# Side chains at the interface of a minibinder and CyaY

The target is the iron-sulfur cluster assembly protein CyaY from Buchnera aphidicola: MKINQSNFNIIYNKILFNIENYLDNFNSKNDIDYENNYQMMIISFSKTNKIIISKQESLKQIWLATRDNGYHFNYQNSNWICNRSKRNFWSILEESFYLQGKEKVNFKKFLK

The starting design is a minibinder of 78 residues: MRKKVEDLSEEEYSERLEKATEKAAKRFGMPEDYVLFFVIMAKGDSEEAERALDELLRELGVNIDAEEFVRQVEEFLQ

Structure prediction before any mutation:
Amino acid sequence: MKINQSNFNIIYNKILFNIENYLDNFNSKNDIDYENNYQMMIISFSKTNKIIISKQESLKQIWLATRDNGYHFNYQNSNWICNRSKRNFWSILEESFYLQGKEKVNFKKFLK
Amino acid sequence: MRKKVEDLSEEEYSERLEKATEKAAKRFGMPEDYVLFFVIMAKGDSEEAERALDELLRELGVNIDAEEFVRQVEEFLQ
């Protein structure tokens, strides 16, 4: 499926829904809060320890800010692939939960 | 004179980042989480990313480019 402006928002919102649903059902070791204000999704492990996800609609990209790095993802072959590292969105997010949140999540079911 | 950023413990750095973020949020009239988002995303090294950050700043009514935005936030961090 090719991405365009009309389906980008639908695909992006489905990603956010999947994250929210996962976190709502996840037995975390520590408190994890999330907030979605339609501009950004903010996942908080503490006041200053956050993961921020934003859409960049004009570029049809997902942007991910982790504690240490910023990532830009393009839609390629039904996956979201980082421009620089060629890693997929779900793998990087999983790593960030481990490194920042000390939580072992499994987002592999979303890779389809 | 305050400790240099490079000499800070993780907790000291986090506290400074929080205060720098608050100052920048007030300076530029944007939420603190947007400031944090911009600072992190500006660490990217592509011209495409930098232009996209510049455009986003303009959409938020901030009339400086991403490089200058980061420089001012980093001054608050010092």

The site lies across the target's strands, where M40, I42, I52, W63 and A65 form a largely nonpolar surface. Around it stand charged target residues, including K47, K50, R67, D68 and R84. The binder lays helix 2 on the strands, with helix 1 beside the target's K47 loop and helix 3 by its W63.

All structures and changes in binding described here come from computation, and none from experiment. Each variant is made from and compared with the template, meaning the best design so far. Substitutions are always in the binder.

## Helix 2 and the target's strands

What does F37M do in helix 2, where the phenylalanine rests against the target's M40, I52, S54 and W63?

It brings a large predicted loss, and the starting design remains the template. Methionine still reaches the target's M40, I52 and S54, but no longer W63. Elsewhere, the binder's E48 and E55 gain hydrogen bonds while its D45 and A49 lose contacts. A flexible chain probably cannot fill the space beside the tryptophan as a broad aromatic ring does.

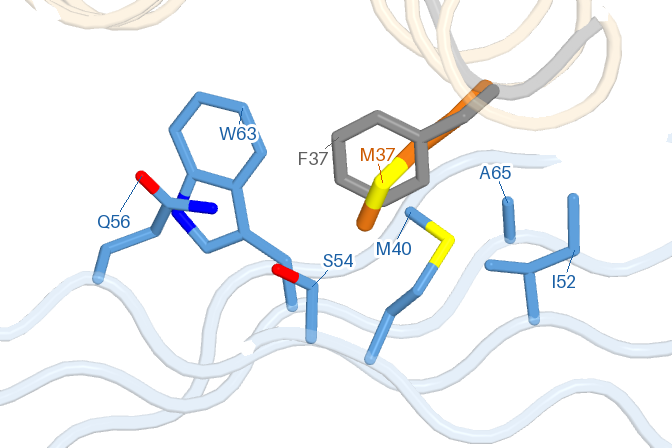
F37M among the target's M40, I52, S54 and W63, with the old side chain in gray, the new one in orange and target residues in blue. In every panel, a dashed line is a polar contact in that particular model; the discussion ignores those that don't recur across predictions.

How does D33E fare, given that this helix 2 aspartate touches the target's I42 and forms a salt bridge with its K50?

Predicted binding is essentially unchanged, so D33 stays. Glutamate lies against the target's I42 and K50, but lacks the salt bridge and comes near the like charge of the target's E35. The exact geometry of this charge pair seems to matter little.

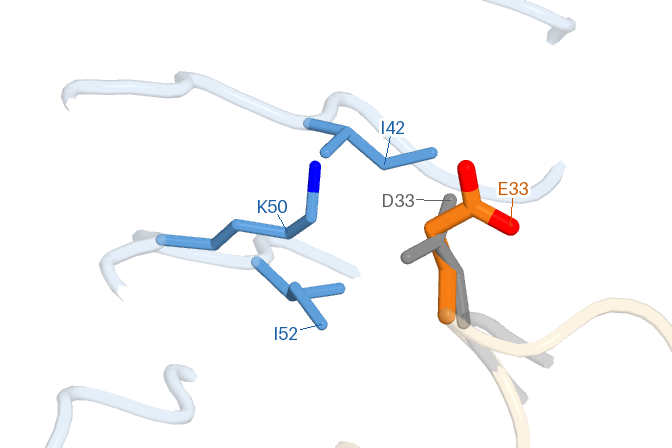
D33E beside the target's I42, K50 and I52.

M41 in helix 2 nestles among the target's W63, A65, G70 and H72. What happens with M41Y?

Computed binding goes down sharply, and the variant is set aside. It cannot be placed reliably on the target, so its contacts are unknown. A rigid tyrosine ring may be too bulky for a space that methionine can bend into.

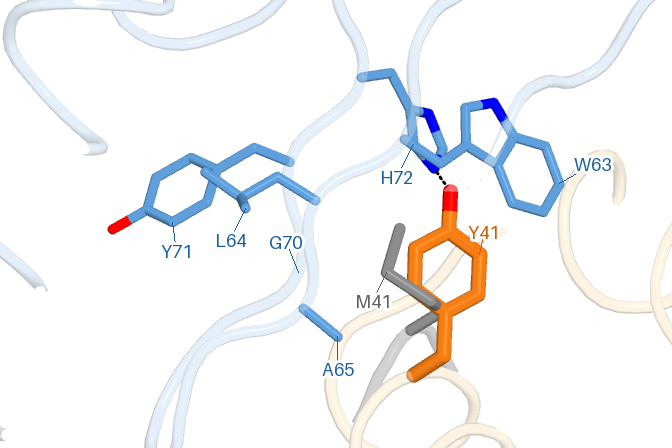
M41Y with the target's W63, A65, G70 and H72.

What comes of L36A, which shortens a helix 2 leucine that only grazes the target's K50 and I52?

Predicted binding is reduced, and the leucine is kept. Alanine retains just a faint touch on the target's I52. Leucine may help cover the edge of the nonpolar surface or steady the binder's own fold, though such light contacts do not settle the matter.

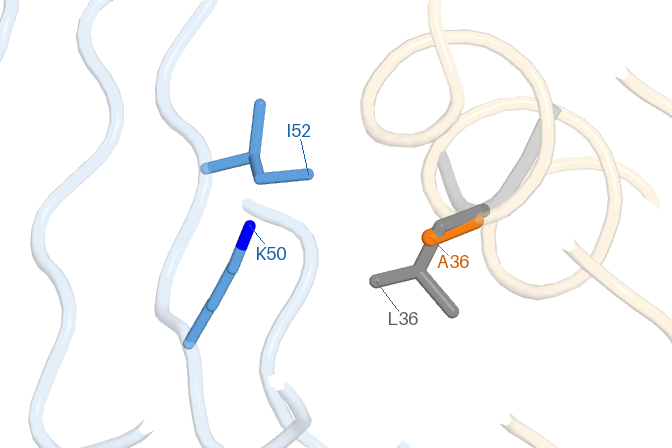
L36A next to the target's K50 and I52.

## Around the target's W63 and its R67–D68 loop

K43, in the loop after helix 2, brushes the target's D68. What is the effect of K43A?

The substitution is predicted to impair binding and is not adopted. Alanine has no lasting contact with the target. The binder's S14 also loses its hydrogen bond to the target's T48, and its A49 leaves the target's H72. Lysine's positive charge plausibly helps near an aspartate even without a firm salt bridge.

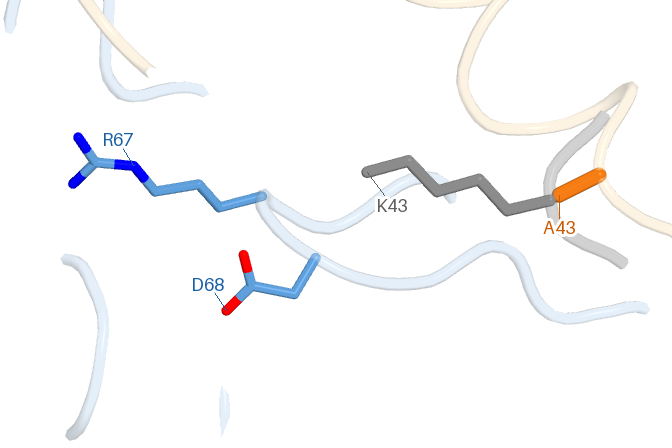
K43A near the target's R67 and D68.

What if M41D puts an acid where methionine meets the target's W63, A65, G70 and H72?

The predicted loss is large, and the template keeps M41. No dependable bound arrangement emerges for this variant. Aspartate is short and charged, so it would probably give up nonpolar contact while also paying to shed its surrounding water.

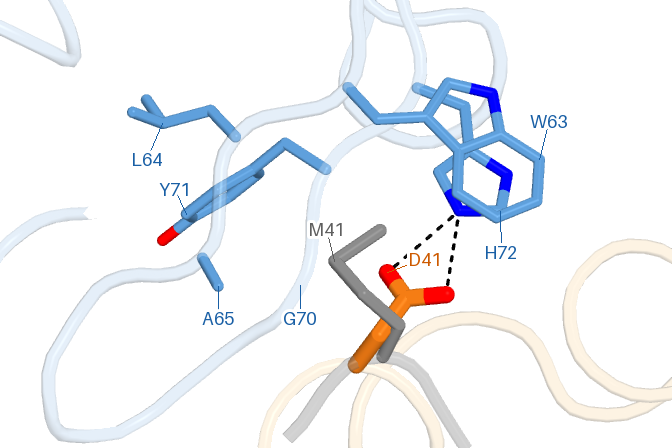
M41D with the target's W63, A65, G70 and H72.

How does the design respond to L56A, at a helix 3 leucine in only glancing contact with the target's Q56?

Computed binding stays about level, and the template is retained. Alanine makes no steady target contact, and the binder's S14, D45 and A49 lose theirs with the target's T48, R84 and H72, respectively. This suggests that neither the leucine nor those outlying contacts contribute much.

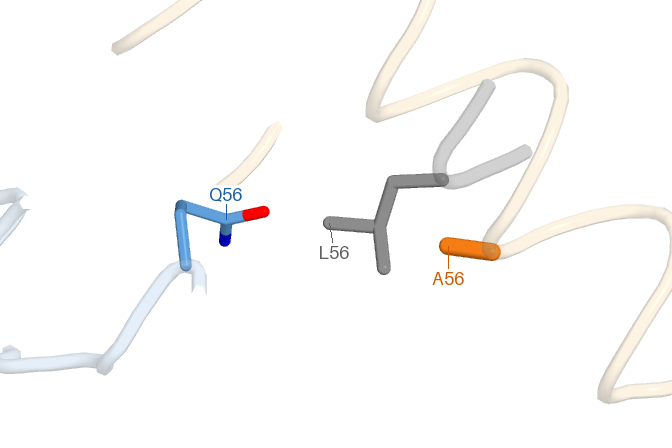
L56A beside the target's Q56.

A52 in helix 3 sits against the target's W63. What does A52F make of that position?

Predicted binding is reduced, so alanine stays. Phenylalanine touches the target's Q56 as well as W63, while the binder's D45 and A49 part from the target's R84 and H72. The ring may prop helix 3 away from a surface that a small residue lets it approach closely.

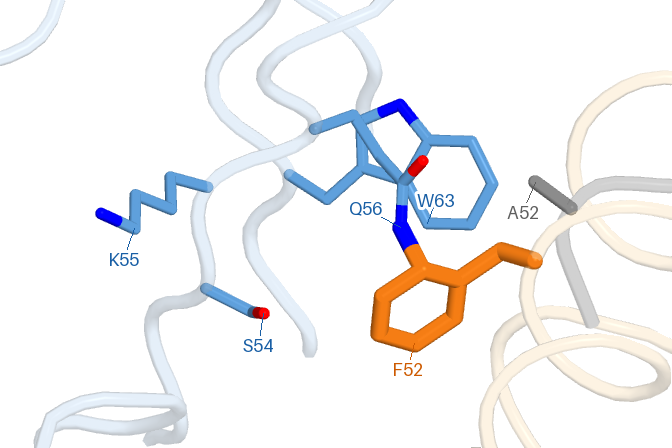
A52F near the target's S54, Q56 and W63, with the old binder laid onto the new pose.

And M41A, which leaves only a methyl group in place of the chain that reaches the target's W63, A65, G70 and H72?

It is predicted to impair binding severely and is dropped. Again the model gives no trustworthy placement. Since alanine adds neither bulk nor charge, the simplest inference is that methionine's own filling of this space matters, a role that tyrosine and aspartate also seem unable to take over.

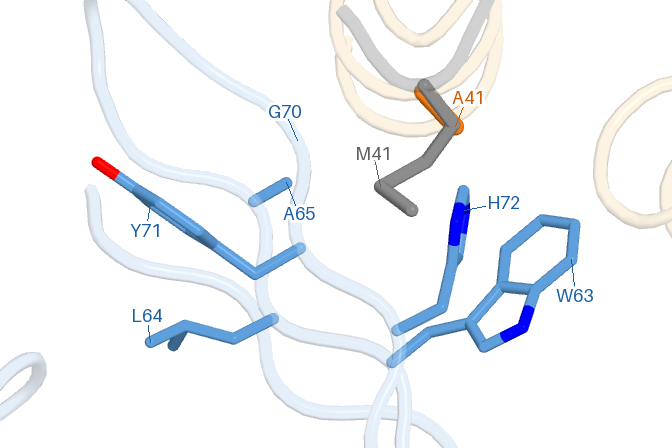
M41A with the target's W63, A65, G70 and H72.

What follows from I40W, where the helix 2 isoleucine contacts the target's A65 and N69?

Computed binding goes up, and this variant becomes the template. Tryptophan spreads over the target's K50, A65, T66 and R67, and its backbone forms a hydrogen bond with that of the target's G70. The binder's L17 now meets the target's T48, and its K43 engages the target's N69 and R67 backbone, although D45 loosens from the target's R84. The broad ring probably covers surface that isoleucine cannot reach, including the nonpolar stems of lysine and arginine.

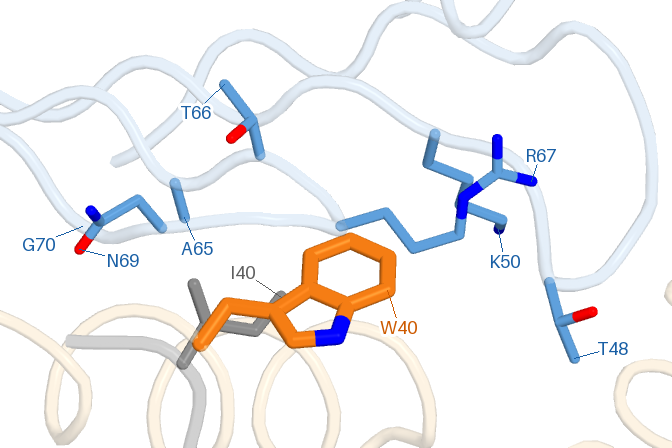
I40W among the target's K50, A65, T66, R67, N69 and G70.

In the new template, the loop residue D45 only skims the target's R84. How does D45A compare?

There is a predicted gain, and A45 joins W40 in the template. Alanine lightly touches the target's H72. The binder's Y13 gains a hydrogen bond to the target's D68, which W40 and K43 now also contact. K43 gives up its links to the target's R67 and N69, and S14 its bond to the target's T48. Removing a poorly paired charge may lower the cost of burying this loop, or the benefit may lie in the rearrangement around D68.

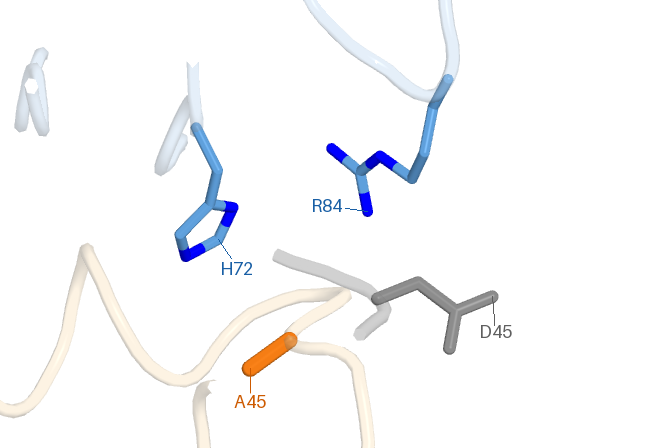
D45A near the target's H72 and R84.

## Helix 2 by the target's M40 and K47

Y34 in helix 2 leans on the target's M40. What does Y34E change?

Computed binding goes down, and tyrosine is retained. Glutamate keeps only a marginal contact with the target's M40. An aromatic face is likely a better partner for methionine than a carboxylate that prefers water.

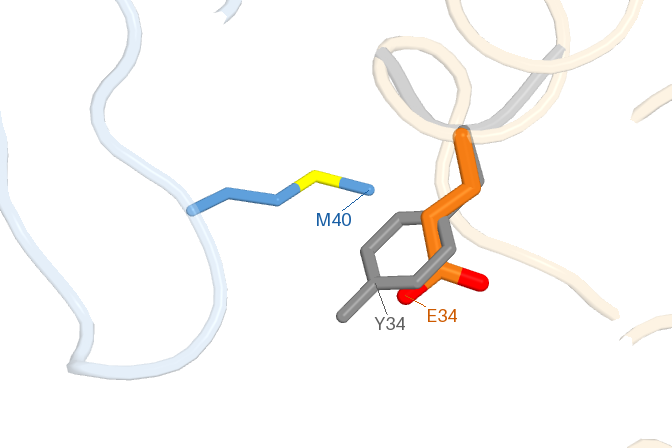
Y34E beside the target's M40.

What about F37N, which puts a small amide in place of the ring lying on the target's M40, I52, S54 and W63?

Predicted binding is greatly reduced, so F37 stays. Asparagine reaches only the target's M40 and I52, and the binder's Y13, W40 and K43 all lose contact with the target's D68. As with methionine here, the contact with W63 disappears, which supports the idea that the ring's full span is needed.

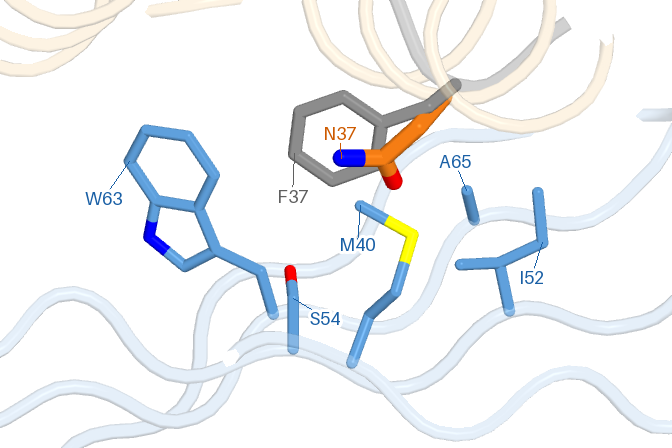
F37N among the target's M40, I52, S54 and W63.

E32, early in helix 2, has a fleeting contact with the target's K47. Where does E32P lead?

It leads to a predicted loss and is not carried forward. Proline has no steady partner on the target. The binder's S14 regains its hydrogen bond to the target's T48, but its Y13, W40 and K43 leave the target's D68. Either the missing negative charge or proline's constraint on the backbone could be responsible.

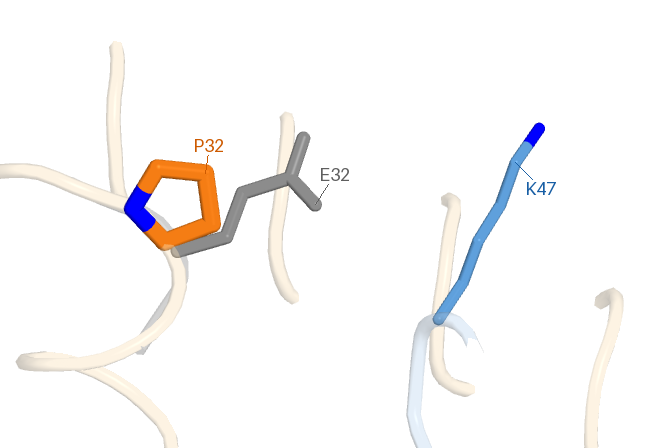
E32P near the target's K47.

How does F37K fare, with lysine replacing the ring that meets the target's M40, I52, S54 and W63?

Computed binding drops steeply, leaving the template as it is. The variant's position on the target is too uncertain to read contacts from. Lysine lacks the ring's flat surface and would probably bury a charge among mostly nonpolar neighbors.

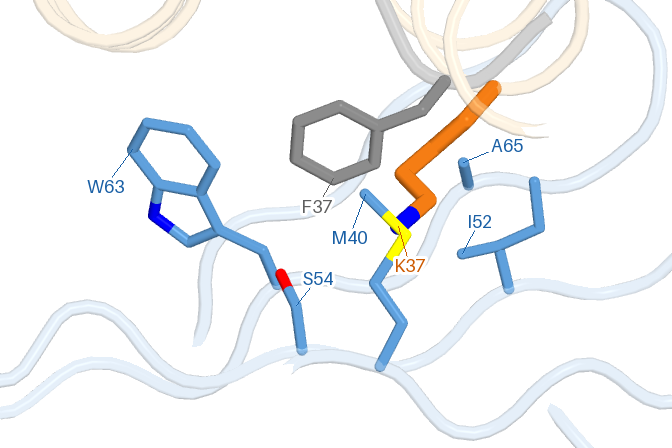
F37K with the target's M40, I52, S54 and W63, the variant laid onto the earlier design's pose.

## The flanking helices and the loop before helix 3

S14 in helix 1 now forms a hydrogen bond with the target's R67. What does S14E do?

Predicted binding is about the same, and serine remains. Glutamate makes a salt bridge with the target's R67, and the binder's L36 picks up a contact with the target's T48. At an edge likely open to water, a salt bridge may be worth little more than the hydrogen bond it replaces.

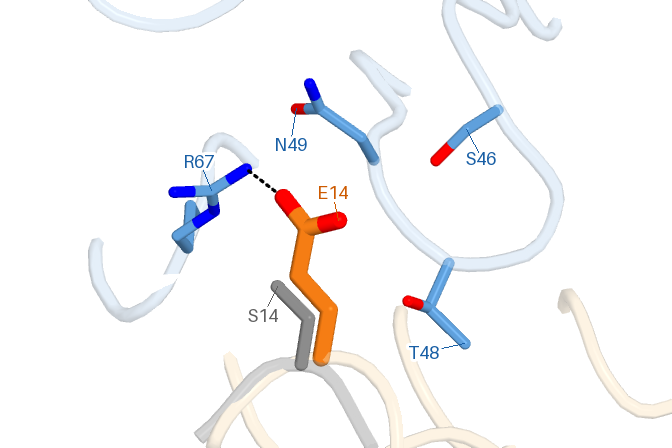
S14E near the target's T48, N49 and R67.

What is the result of L53E, at a helix 3 leucine resting on the target's W63?

Computed binding hardly moves, and the template keeps leucine. Glutamate still lies against the target's W63. The binder's K43 gains contact with the target's N69, while Y13 and W40 leave the target's D68 and G44 loses a backbone hydrogen bond to the target's R84. Glutamate's nonpolar stem may supply the contact while its charge stays in water.

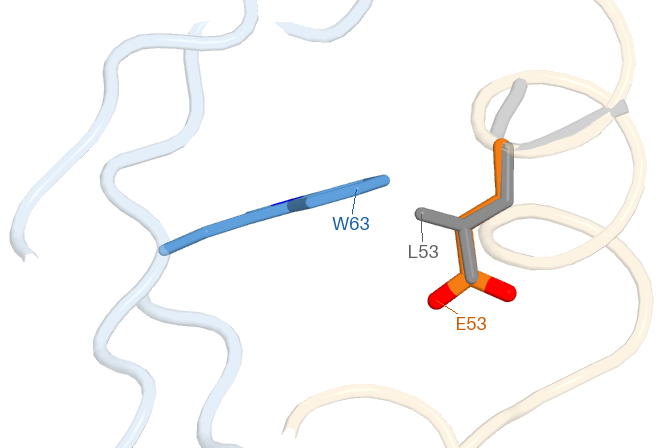
L53E beside the target's W63.

The binder's loop residue S46 has no steady contact with the target. What happens with S46D?

Predicted binding is improved, and the substitution enters the template. Aspartate just brushes the target's N83, and the binder's A49 loses contact with the target's H72. These contacts do not explain the gain. Longer-range attraction to the target's R84 and a steadier binder loop are both possibilities.

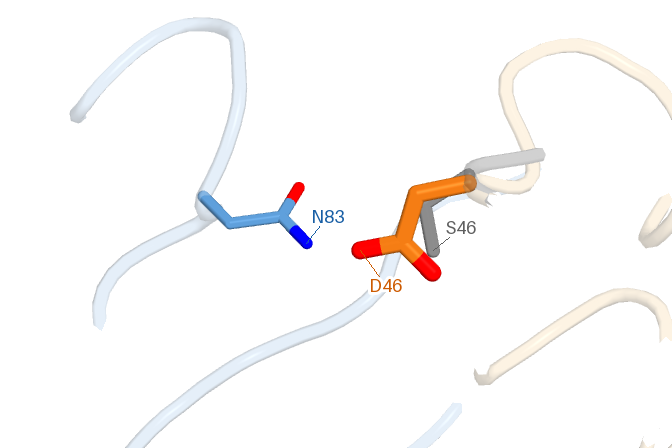
S46D near the target's N83.

## The interface as a whole

The best design carries I40W/D45A/S46D, which together give a large predicted gain over the start, with a confidently modelled interface. Its sequence is: MRKKVEDLSEEEYSERLEKATEKAAKRFGMPEDYVLFFVWMAKGADEEAERALDELLRELGVNIDAEEFVRQVEEFLQ

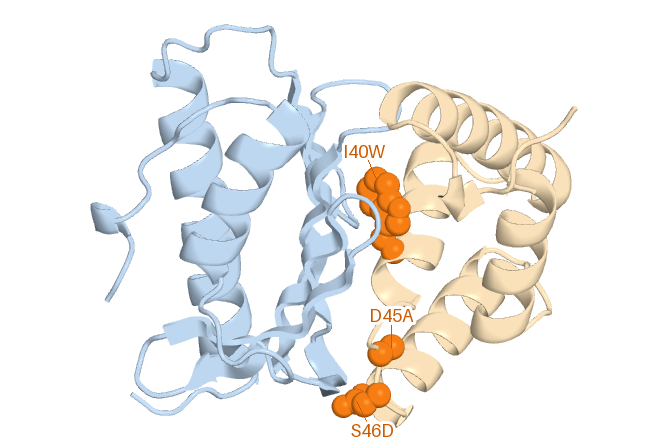
The whole final complex, with the target in pale blue, the binder in pale orange and the side chains of I40W/D45A/S46D as orange spheres.

What does this target want from a binder?

The predictions favor an interface carried by helix 2. That means phenylalanine at 37 spanning the target's M40, I52 and W63, methionine at 41 between its W63 and H72, and tryptophan at 40 reaching from its K50 to its R67–D68 loop. In support, they favor keeping the binder's Y34 and L36, a small residue at 52, and E32 and K43 near opposite charges on the target. In the binder's loop, they prefer alanine at 45 and aspartate at 46.

Binder positions 14, 33, 53 and 56 tolerate the substitutions tried, with no clear predicted benefit. The changes to avoid are a bulky ring at 52, an acid at 34, proline at 32 and trimming 36 or 43 to alanine. Above all, the predictions argue against replacing F37 or M41, where every alternative tried brings a large computed loss.